Scientist: The starting design is a nanobody against an ANTAR domain-containing protein from Xanthomonas arboricola, with both chains numbered sequentially.

Target: MRVLLVNDTEKPIGELRQALTCAGYAAVGAGVAAYVVDGLALARLAPIVQVALARFAQESNMRKRLDDVQQALQDRKLSDRAKGLLMEKRGLSEADAYAALRQQAMKQGVKLAEVARRIVAMAELLG

Nanobody: DVQLQASGGGSVQAGGSLRLSCVASQNISDLWGMGWYRQVPGSQRERVALIGRATIQYAGSVEGRFTISRDNAKNSIYLQMNNLKPEDSAVYYCRADGFQPYWGQGTQVTVSS

A model of the two together, with the target as the first chain:
């Protein structure tokens, strides 16, 4: 389905174009010389625009949730790798390696994954 | 920076006992673990015992004969060495594991046959 883009200078056209595309409309940005529609009643487009904006917001929310899950997975991978480095390089048991990460995180006032990231980065730097 | 002072070494006959002490300059309850290593000239240091927050580990060659302990109030760890053998002769080093590892000066243990 094609939707003619109306040049309304009060609203950012780029965000509207992106929202319409995400909703499955072909945003026909025919070269602006082909279609300049003055006086088009927004009431005829308002339901379409509202659905497009709602769908774009929903898609953006879903992407944020996916990013959060991926971050949690990366945090777990970092923590597991840091535990392994402490067990290998410092001879700590698994329980003591985890306790070391927790203790360091509490001492530094940061999340455990941040301590893990610093330990992994230091080990990679020293090779 | 954690400074470690090891003491209690000396000479003893086979079958005898010694107790090593290591005093830390800072609160050892903040450390991830502490332990004892030993080194014979010409060899790499080997771990003898490690006391962590949750577990204690021993080298197989000393298990049952050596006991590591911790006294947080005195910022100290100890190594009780019983039934000593000539092959236990070495320089014994205290080590602390925090974000960085720290080593103490060695104390000589000599076991004569």
């Amino acid at each position: 389905m094609r939707v003619l883009l109306v040049n309304d200078t009060e609203k950012p056209i780029g965000e509207l174009r992106q929202a319409l595309t995400c909703a499955g409309y072909a945003a026909v940005g025919a070269g602006v010389a082909a279609y300049v529609v003055d006086g088009l009643a927004l009431a005829r487009l308002a339901p379409i625009v509202q659905v497009a904006l709602a769908r774009f917001a929903q898609e953006s929310n879903m992407r944020k949730r996916l990013d959060d899950v991926q971050q949690a997975l990366q945090d777990r991978k970092l923590s597991d790798r840091a535990k392994g480095l402490l067990m290998e390089k410092r001879g700590l048991s698994e329980a003591d390696a985890y306790a070391a990460l927790r203790q360091q995180a509490m001492k530094q006032g940061v999340k455990l994954a941040e301590v893990a990231r610093r330990i992994v980065a230091m080990a990679e730097l020293l090779g | 920076d954690v400074q470690l002072q090891a003491s209690g070494g000396g000479s003893v006959q086979a079958g005898g006992s010694l107790r090593l002490s290591c005093v830390a300059s800072q609160n050892i309850s903040d450390l991830w673990g502490m332990g004892w290593y030993r080194q014979v000239p010409g060899s790499q240091r080997e771990r003898v015992a490690l006391i962590g927050r949750a577990t204690i580990q021993y080298a197989g060659s000393v298990e049952g004969r050596f006991t590591i302990s911790r006294d947080n109030a005195k910022n100290s760890i100890y190594l009780q060495m019983n039934n000593l053998k000539p092959e236990d002769s070495a320089v014994y080093y205290c080590r602390a594991d925090g974000f960085q590892p720290y080593w103490g000066q060695g104390t000589q243990v000599t076991v004569s046959s």

How does it sit?

Colleague: All structures and binding effects here are predicted, not measured. CDR1 meets the target's helical Gln103 and Gln104, CDR2 lies by its Ser93 and Asp96, and CDR3 gathers around its Arg90. The nanobody's framework Arg47 hydrogen-bonds to the backbone of target Gly91, in a loop.

Scientist: Take p.Leu31Glu in CDR1 with p.Gly52Leu in CDR2. The original residues only graze target Gln103 and Asp96, respectively.

Colleague: Predicted affinity is far lower, and no reliable binding arrangement emerges. Leucine may not fit where glycine sat, though either substitution could be responsible.

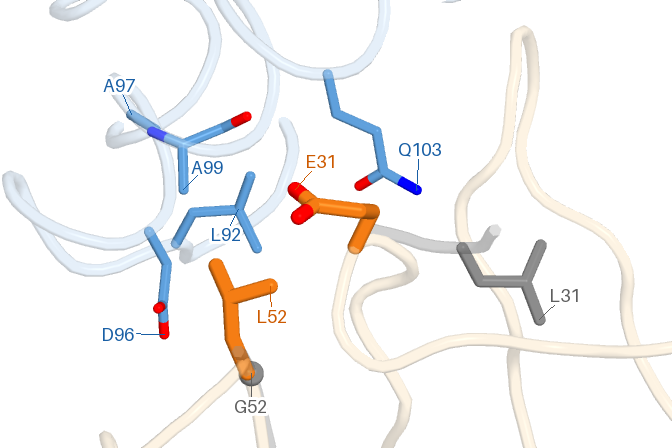
Substitutions p.Leu31Glu and p.Gly52Leu, overlaid on the earlier pose near Asp96 and Gln103, with old side chains gray, new ones orange and target residues blue. Here and below, any dashes link polar atoms that lie close in one sampled model; the text follows the consensus of the predictions, so the two can differ.

Scientist: What about p.Gly52Asn alone, beside target Asp96?

Colleague: That is expected to hurt badly, again leaving the pose uncertain. Position 52 may lack room for a side chain, or need glycine's backbone flexibility.

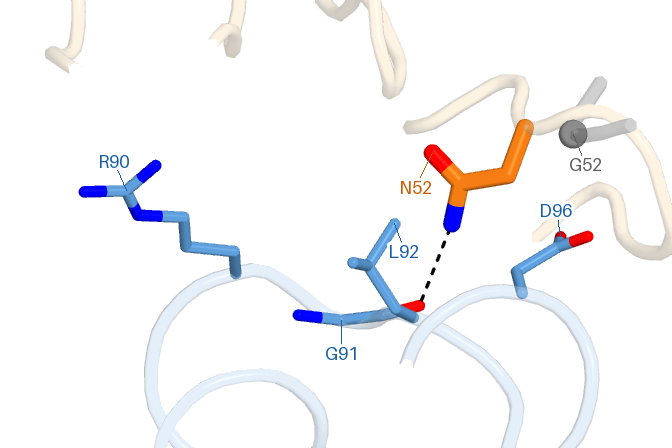
Substitution p.Gly52Asn near target Arg90, Gly91, Leu92 and Asp96.

Scientist: And p.Gly52Arg with p.Arg95Leu? In CDR3, Arg95 sits near the like-charged target Arg90.

Colleague: Predicted affinity drops steeply, with no dependable pose. Losing Gly52 probably suffices, masking any benefit from removing the repulsion.

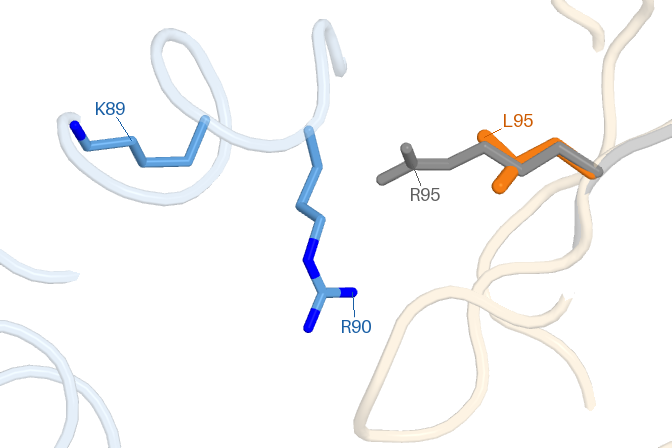
Substitution p.Arg95Leu, overlaid on the earlier pose near target Lys89 and Arg90.

Scientist: In CDR2, Ala54 makes a backbone hydrogen bond to target Asp96. What does p.Ala54Val do?

Colleague: It is expected to help, and this variant becomes the baseline. Valine keeps that bond and rests against target Ala95. The larger side chain may help steady the loop against the helix.

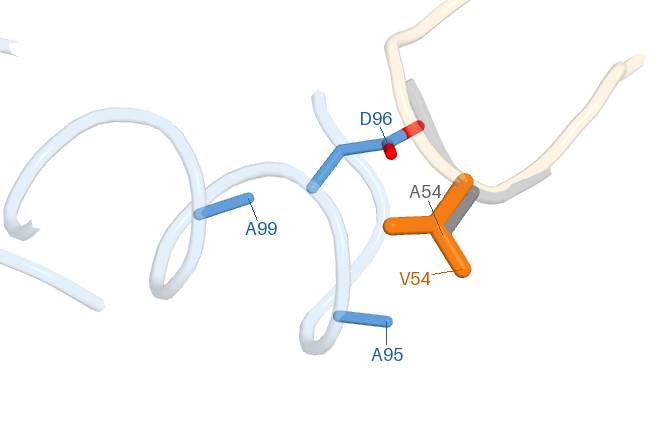
Substitution p.Ala54Val near target Ala95, Asp96 and Ala99.

Scientist: How about p.Leu31Phe with p.Gln100Pro? Leu31 skims target Gln103, while Gln100 in CDR3 skims Arg90.

Colleague: Predicted affinity is much lower. Phe31 remains peripheral and Pro100 makes no lasting contact, while Asp97 loses its salt bridge and Phe99 its backbone bond, both with target Arg90. Proline may distort CDR3, but its effect isn't isolated.

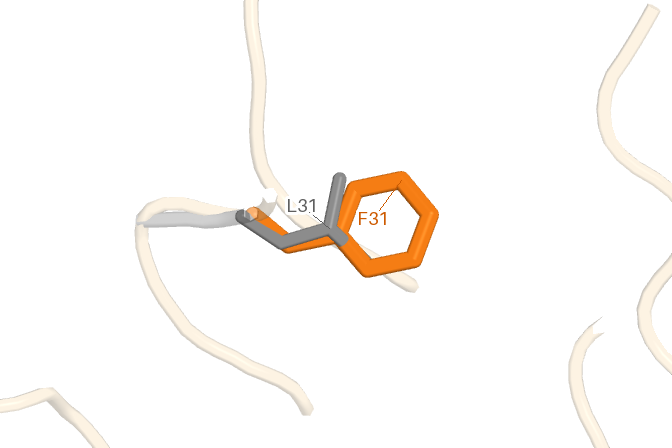
Substitution p.Leu31Phe, with no target residue close enough to draw.

Scientist: Consider p.Thr55Gln with p.Asp97Thr. Thr55 in CDR2 hydrogen-bonds to target Ser93 and Asp96, and Asp97 has that salt bridge.

Colleague: Together they are expected to hurt greatly. Gln55 holds Ser93 but keeps only the backbone bond to Asp96, and Thr97 touches Arg90 without pairing charges. Neighboring contacts shift too. Weakening both polar anchors at once may be the cost.

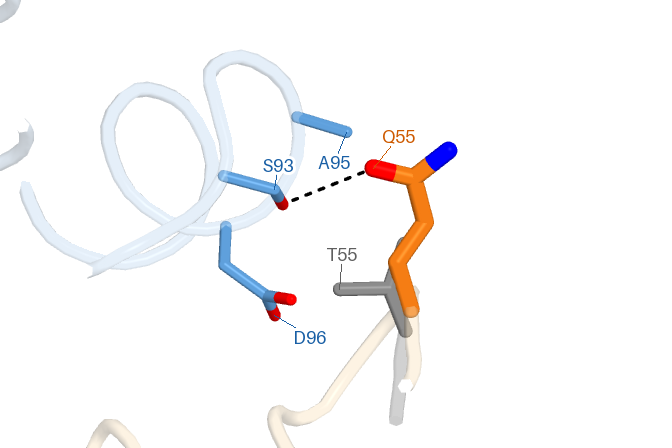
Substitution p.Thr55Gln near target Ser93, Ala95 and Asp96.

Scientist: What of p.Phe99Gln with p.Pro101Asp in CDR3? Phe99 lies against target Gln104 and Met122, and Pro101 against Arg90.

Colleague: Predicted affinity is lower. Gln99 keeps Gln104 and the backbone bond to Arg90 but loses Met122. Asp101 hardly reaches Arg90, despite its opposite charge. Lost nonpolar contact is a plausible cause.

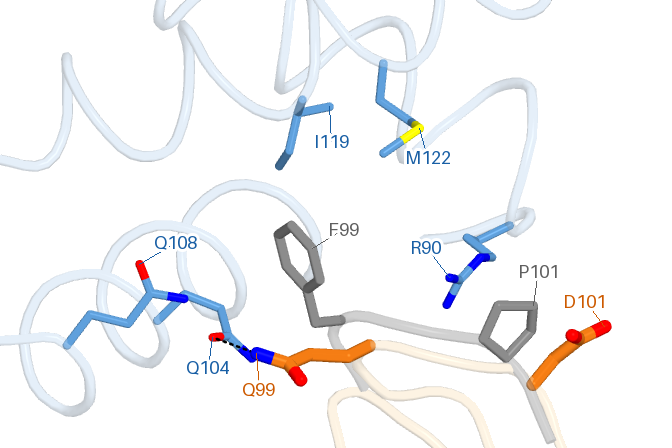
Substitutions p.Phe99Gln and p.Pro101Asp near target Arg90, Gln104 and Met122.

Scientist: Then p.Arg53Phe with p.Phe99Trp? Arg53 in CDR2 touches target Ala99 and hydrogen-bonds to Gln103, and Phe99 meets Gln104 and Met122.

Colleague: The pair is expected to help and is carried into the baseline. Phe53 gives up the Gln103 bond but covers target Ala99, Ala100 and Gln103. Trp99 extends to Val115, Arg118 and Ile119 and hydrogen-bonds to Gln104. In CDR1, backbone bonds to Gln103 go, while Asp30 gains a salt bridge with target Lys107. Both rings probably bury more nonpolar surface, though neither can claim sole credit.

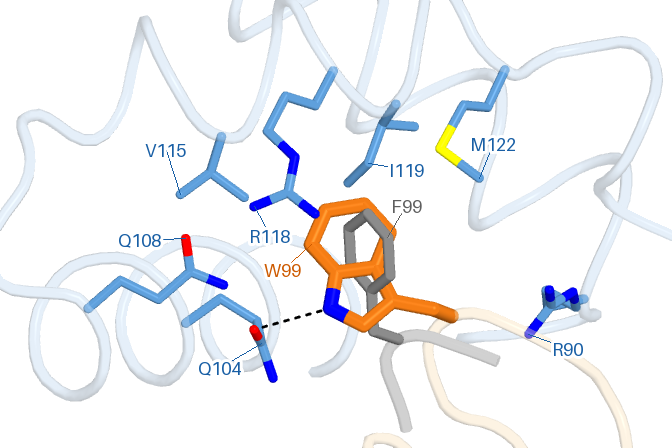
Substitution p.Phe99Trp near target Gln104, Val115, Arg118, Ile119 and Met122.

Scientist: And p.Asp97Thr with p.Gly98Asp? Both originals engage target Arg90, Asp97 by charge and Gly98 through its backbone.

Colleague: Predicted affinity is about unchanged, so the baseline stays. Asp98 scarcely meets Arg90, but Thr97 hydrogen-bonds to it, Arg95 bonds to its backbone and Pro101 leans on it. Those contacts may offset the missing salt bridge.

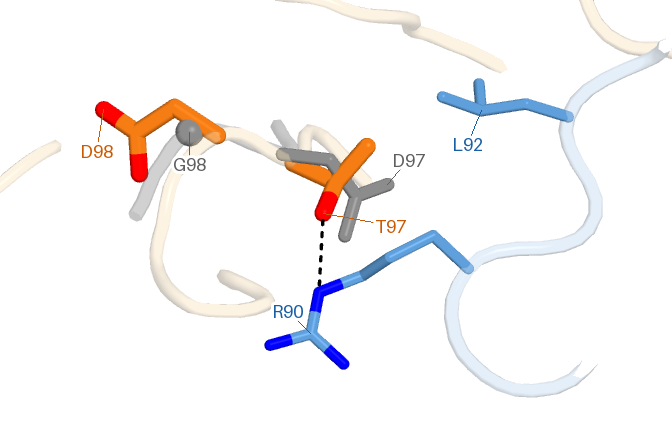
Substitutions p.Asp97Thr and p.Gly98Asp near target Arg90 and Leu92.

Scientist: Val54 rests on target Ala95 and bonds to Asp96 through its backbone. What happens with p.Val54Gly?

Colleague: A large loss is predicted, with no trustworthy pose. Glycine removes the side chain and may leave CDR2 too floppy to hold Asp96.

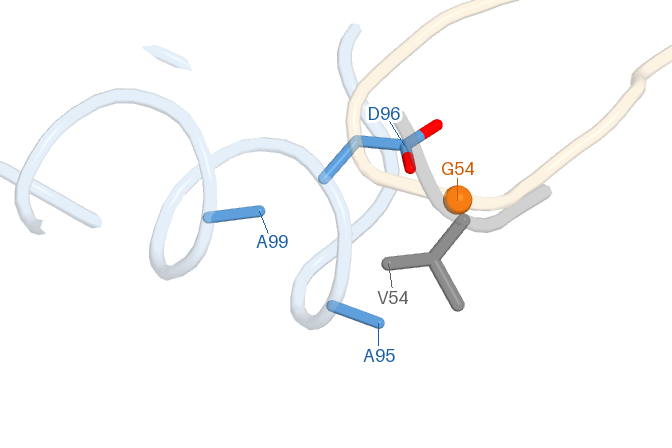
Substitution p.Val54Gly, overlaid on the earlier pose near target Ala95, Asp96 and Ala99.

Scientist: How does p.Asp97Ser fare, at the salt bridge with target Arg90?

Colleague: It is expected to hurt. Serine still touches Arg90, but the bridge is gone, and Leu50 in CDR2 loses target Leu92. Arg95 gains a bond to the backbone of target Lys89, and Pro101 meets Arg90. Unlike threonine in the variant with Asp98, serine makes no hydrogen bond to Arg90, which may explain the difference.

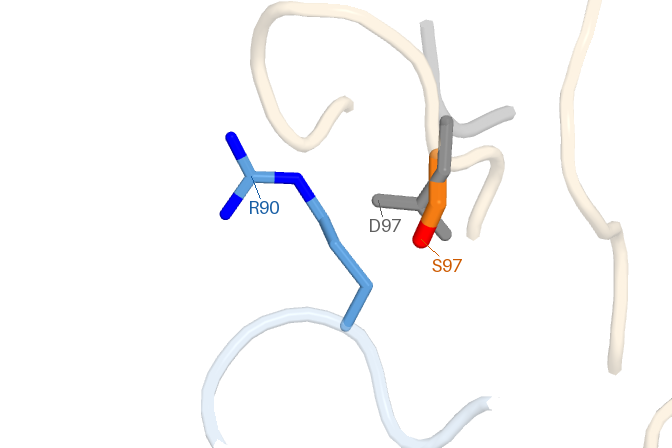
Substitution p.Asp97Ser beside target Arg90.

Scientist: In CDR1, what about p.Ser29Lys with p.Asp30Asn? Ser29 brushes target Gln103, while Asp30 hydrogen-bonds to it and pairs with Lys107.

Colleague: Little change is expected. Lys29 stays marginal, and Asn30 keeps the hydrogen bond without the salt bridge, suggesting that this charge pair contributes little.

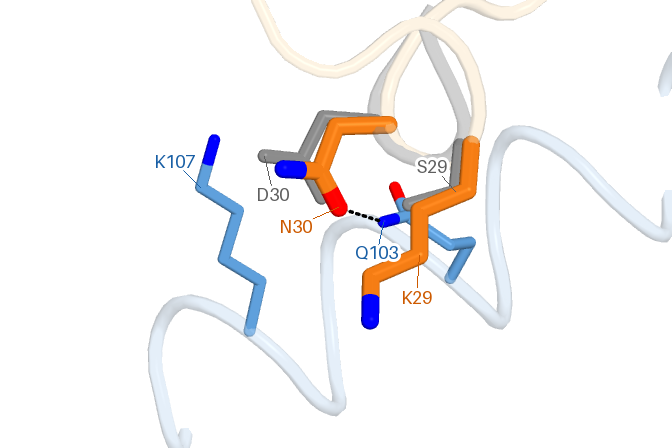
Substitutions p.Asp30Asn and p.Ser29Lys near target Gln103 and Lys107.

Scientist: And p.Gly98Asn with p.Gln100Arg? Gly98 has its backbone bond to target Arg90, which Gln100 only grazes.

Colleague: Predicted affinity holds level, and the baseline stands. Asn98 preserves the bond and Arg100 stays at the fringe, so neither side chain appears to add anything.

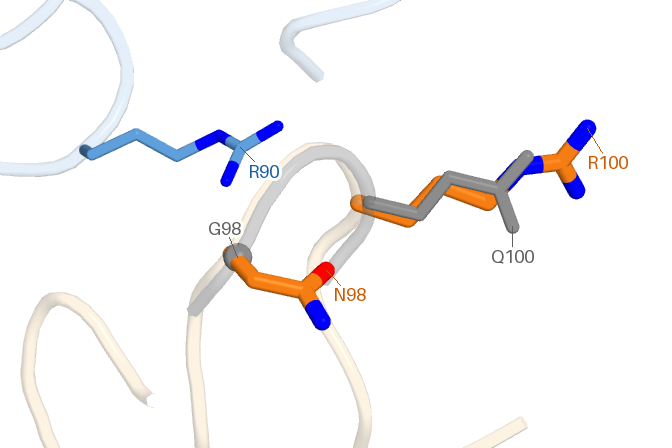
Substitutions p.Gly98Asn and p.Gln100Arg near target Arg90.

Scientist: Take p.Gly33Tyr with p.Trp99Phe. Gly33 in CDR1 lightly touches target Leu92, and Trp99 spans Gln104 and the patch from Val115 to Met122.

Colleague: This is expected to hurt severely, and no convincing pose remains. Earlier designs accommodated Phe99, so crowding by Tyr33 is the likelier cause, though the smaller ring at 99 may contribute.

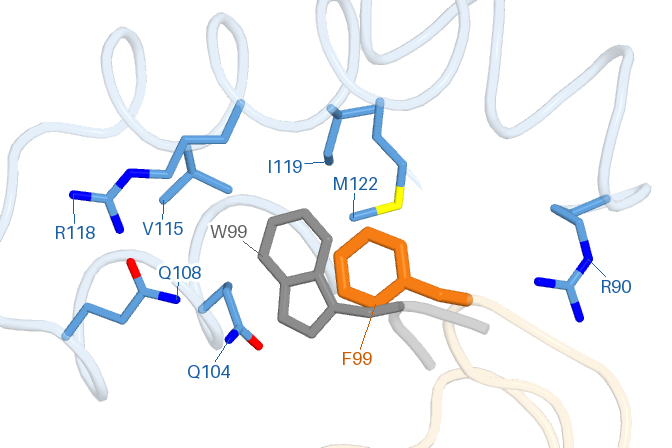
Substitution p.Trp99Phe near target Gln104, Val115, Ile119 and Met122.

Scientist: What about p.Val54Tyr with p.Gly98Tyr? Val54 contacts target Ala95, and the two backbones bond to Asp96 and Arg90, respectively.

Colleague: Predicted affinity is higher, making this the baseline. Both backbone bonds survive. Tyr54 covers target Ala95 and Ala99, while Tyr98 lies against Gln104 and hydrogen-bonds to it and Lys107. Trp32 and the Asp30 backbone gain bonds to target Gln103, and Phe53 settles against Asp96. Tyrosine's ring and hydroxyl seem suited to this mixed surface, but the substitutions aren't separated.

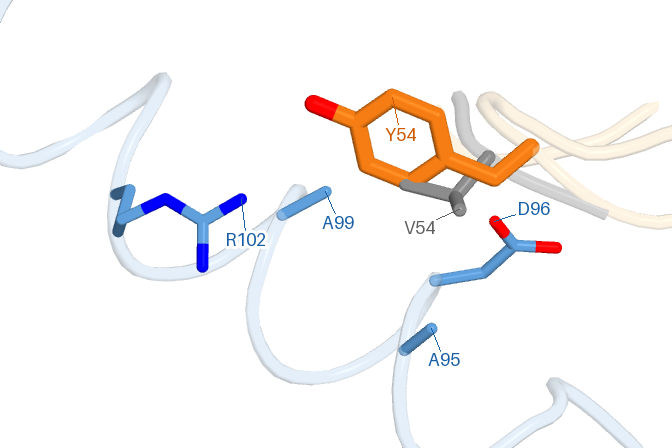
Substitution p.Val54Tyr near target Ala95, Asp96, Ala99 and Arg102.

Scientist: And p.Tyr54Arg, replacing the ring over target Ala95 and Ala99?

Colleague: Predicted affinity is essentially the same, so Tyr54 stays. Arg54 keeps only the backbone bond to Asp96, and the new Trp32 and Phe53 contacts disappear. The contacts don't explain the tolerance, but the ring seems dispensable, hinting that Tyr98 supplied much of the preceding gain.

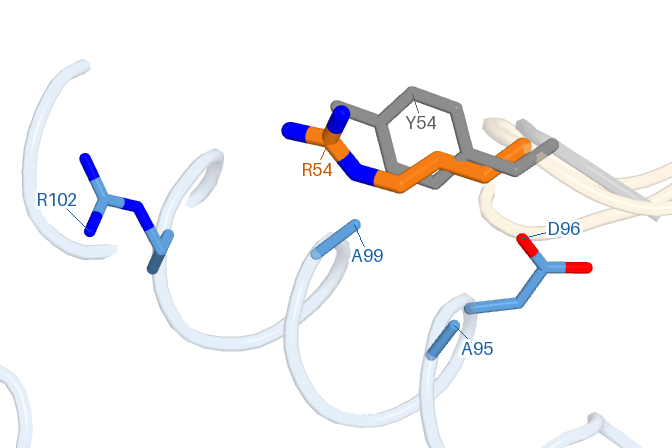
Substitution p.Tyr54Arg near target Ala95, Asp96, Ala99 and Arg102.

Scientist: Which design comes out best overall?

Colleague: The one carrying p.Arg53Phe, p.Ala54Tyr, p.Gly98Tyr and p.Phe99Trp. Its predicted affinity is far above the start's, with moderate confidence in the modelled interface.

Final nanobody: DVQLQASGGGSVQAGGSLRLSCVASQNISDLWGMGWYRQVPGSQRERVALIGFYTIQYAGSVEGRFTISRDNAKNSIYLQMNNLKPEDSAVYYCRADYWQPYWGQGTQVTVSS

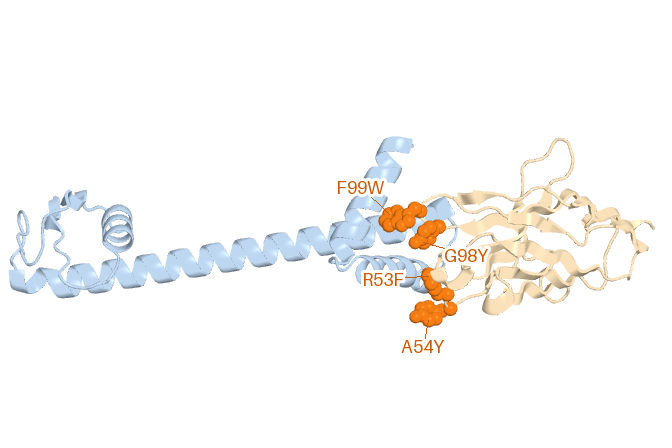
The final complex, with the target pale blue, the nanobody pale orange and side chains that differ from the start as orange spheres.

Scientist: So what does this target want from a binder?

Colleague: The predictions favor aromatic side chains against its helices: Trp99 on the Val115, Ile119 and Met122 patch, Tyr98 by Gln104 and Lys107, and Phe53 over Ala99 and Ala100. Each arrived with another substitution, so their individual shares are uncertain. Trp32 stays against target Leu86, Ala100 and Gln104 in the final design.

They also favor polar anchors, with Thr55 bonding to target Ser93 and Asp96, and Asp97 or perhaps another hydrogen-bonding residue holding Arg90. Binder position 54 prefers something larger than alanine, though not necessarily a ring, while 29 and 30 appear tolerant. The things to avoid are replacing Gly52, glycine at 54 and serine at 97. On weaker evidence from paired substitutions, so are bulk at 33, glutamine at 99 and proline at 100.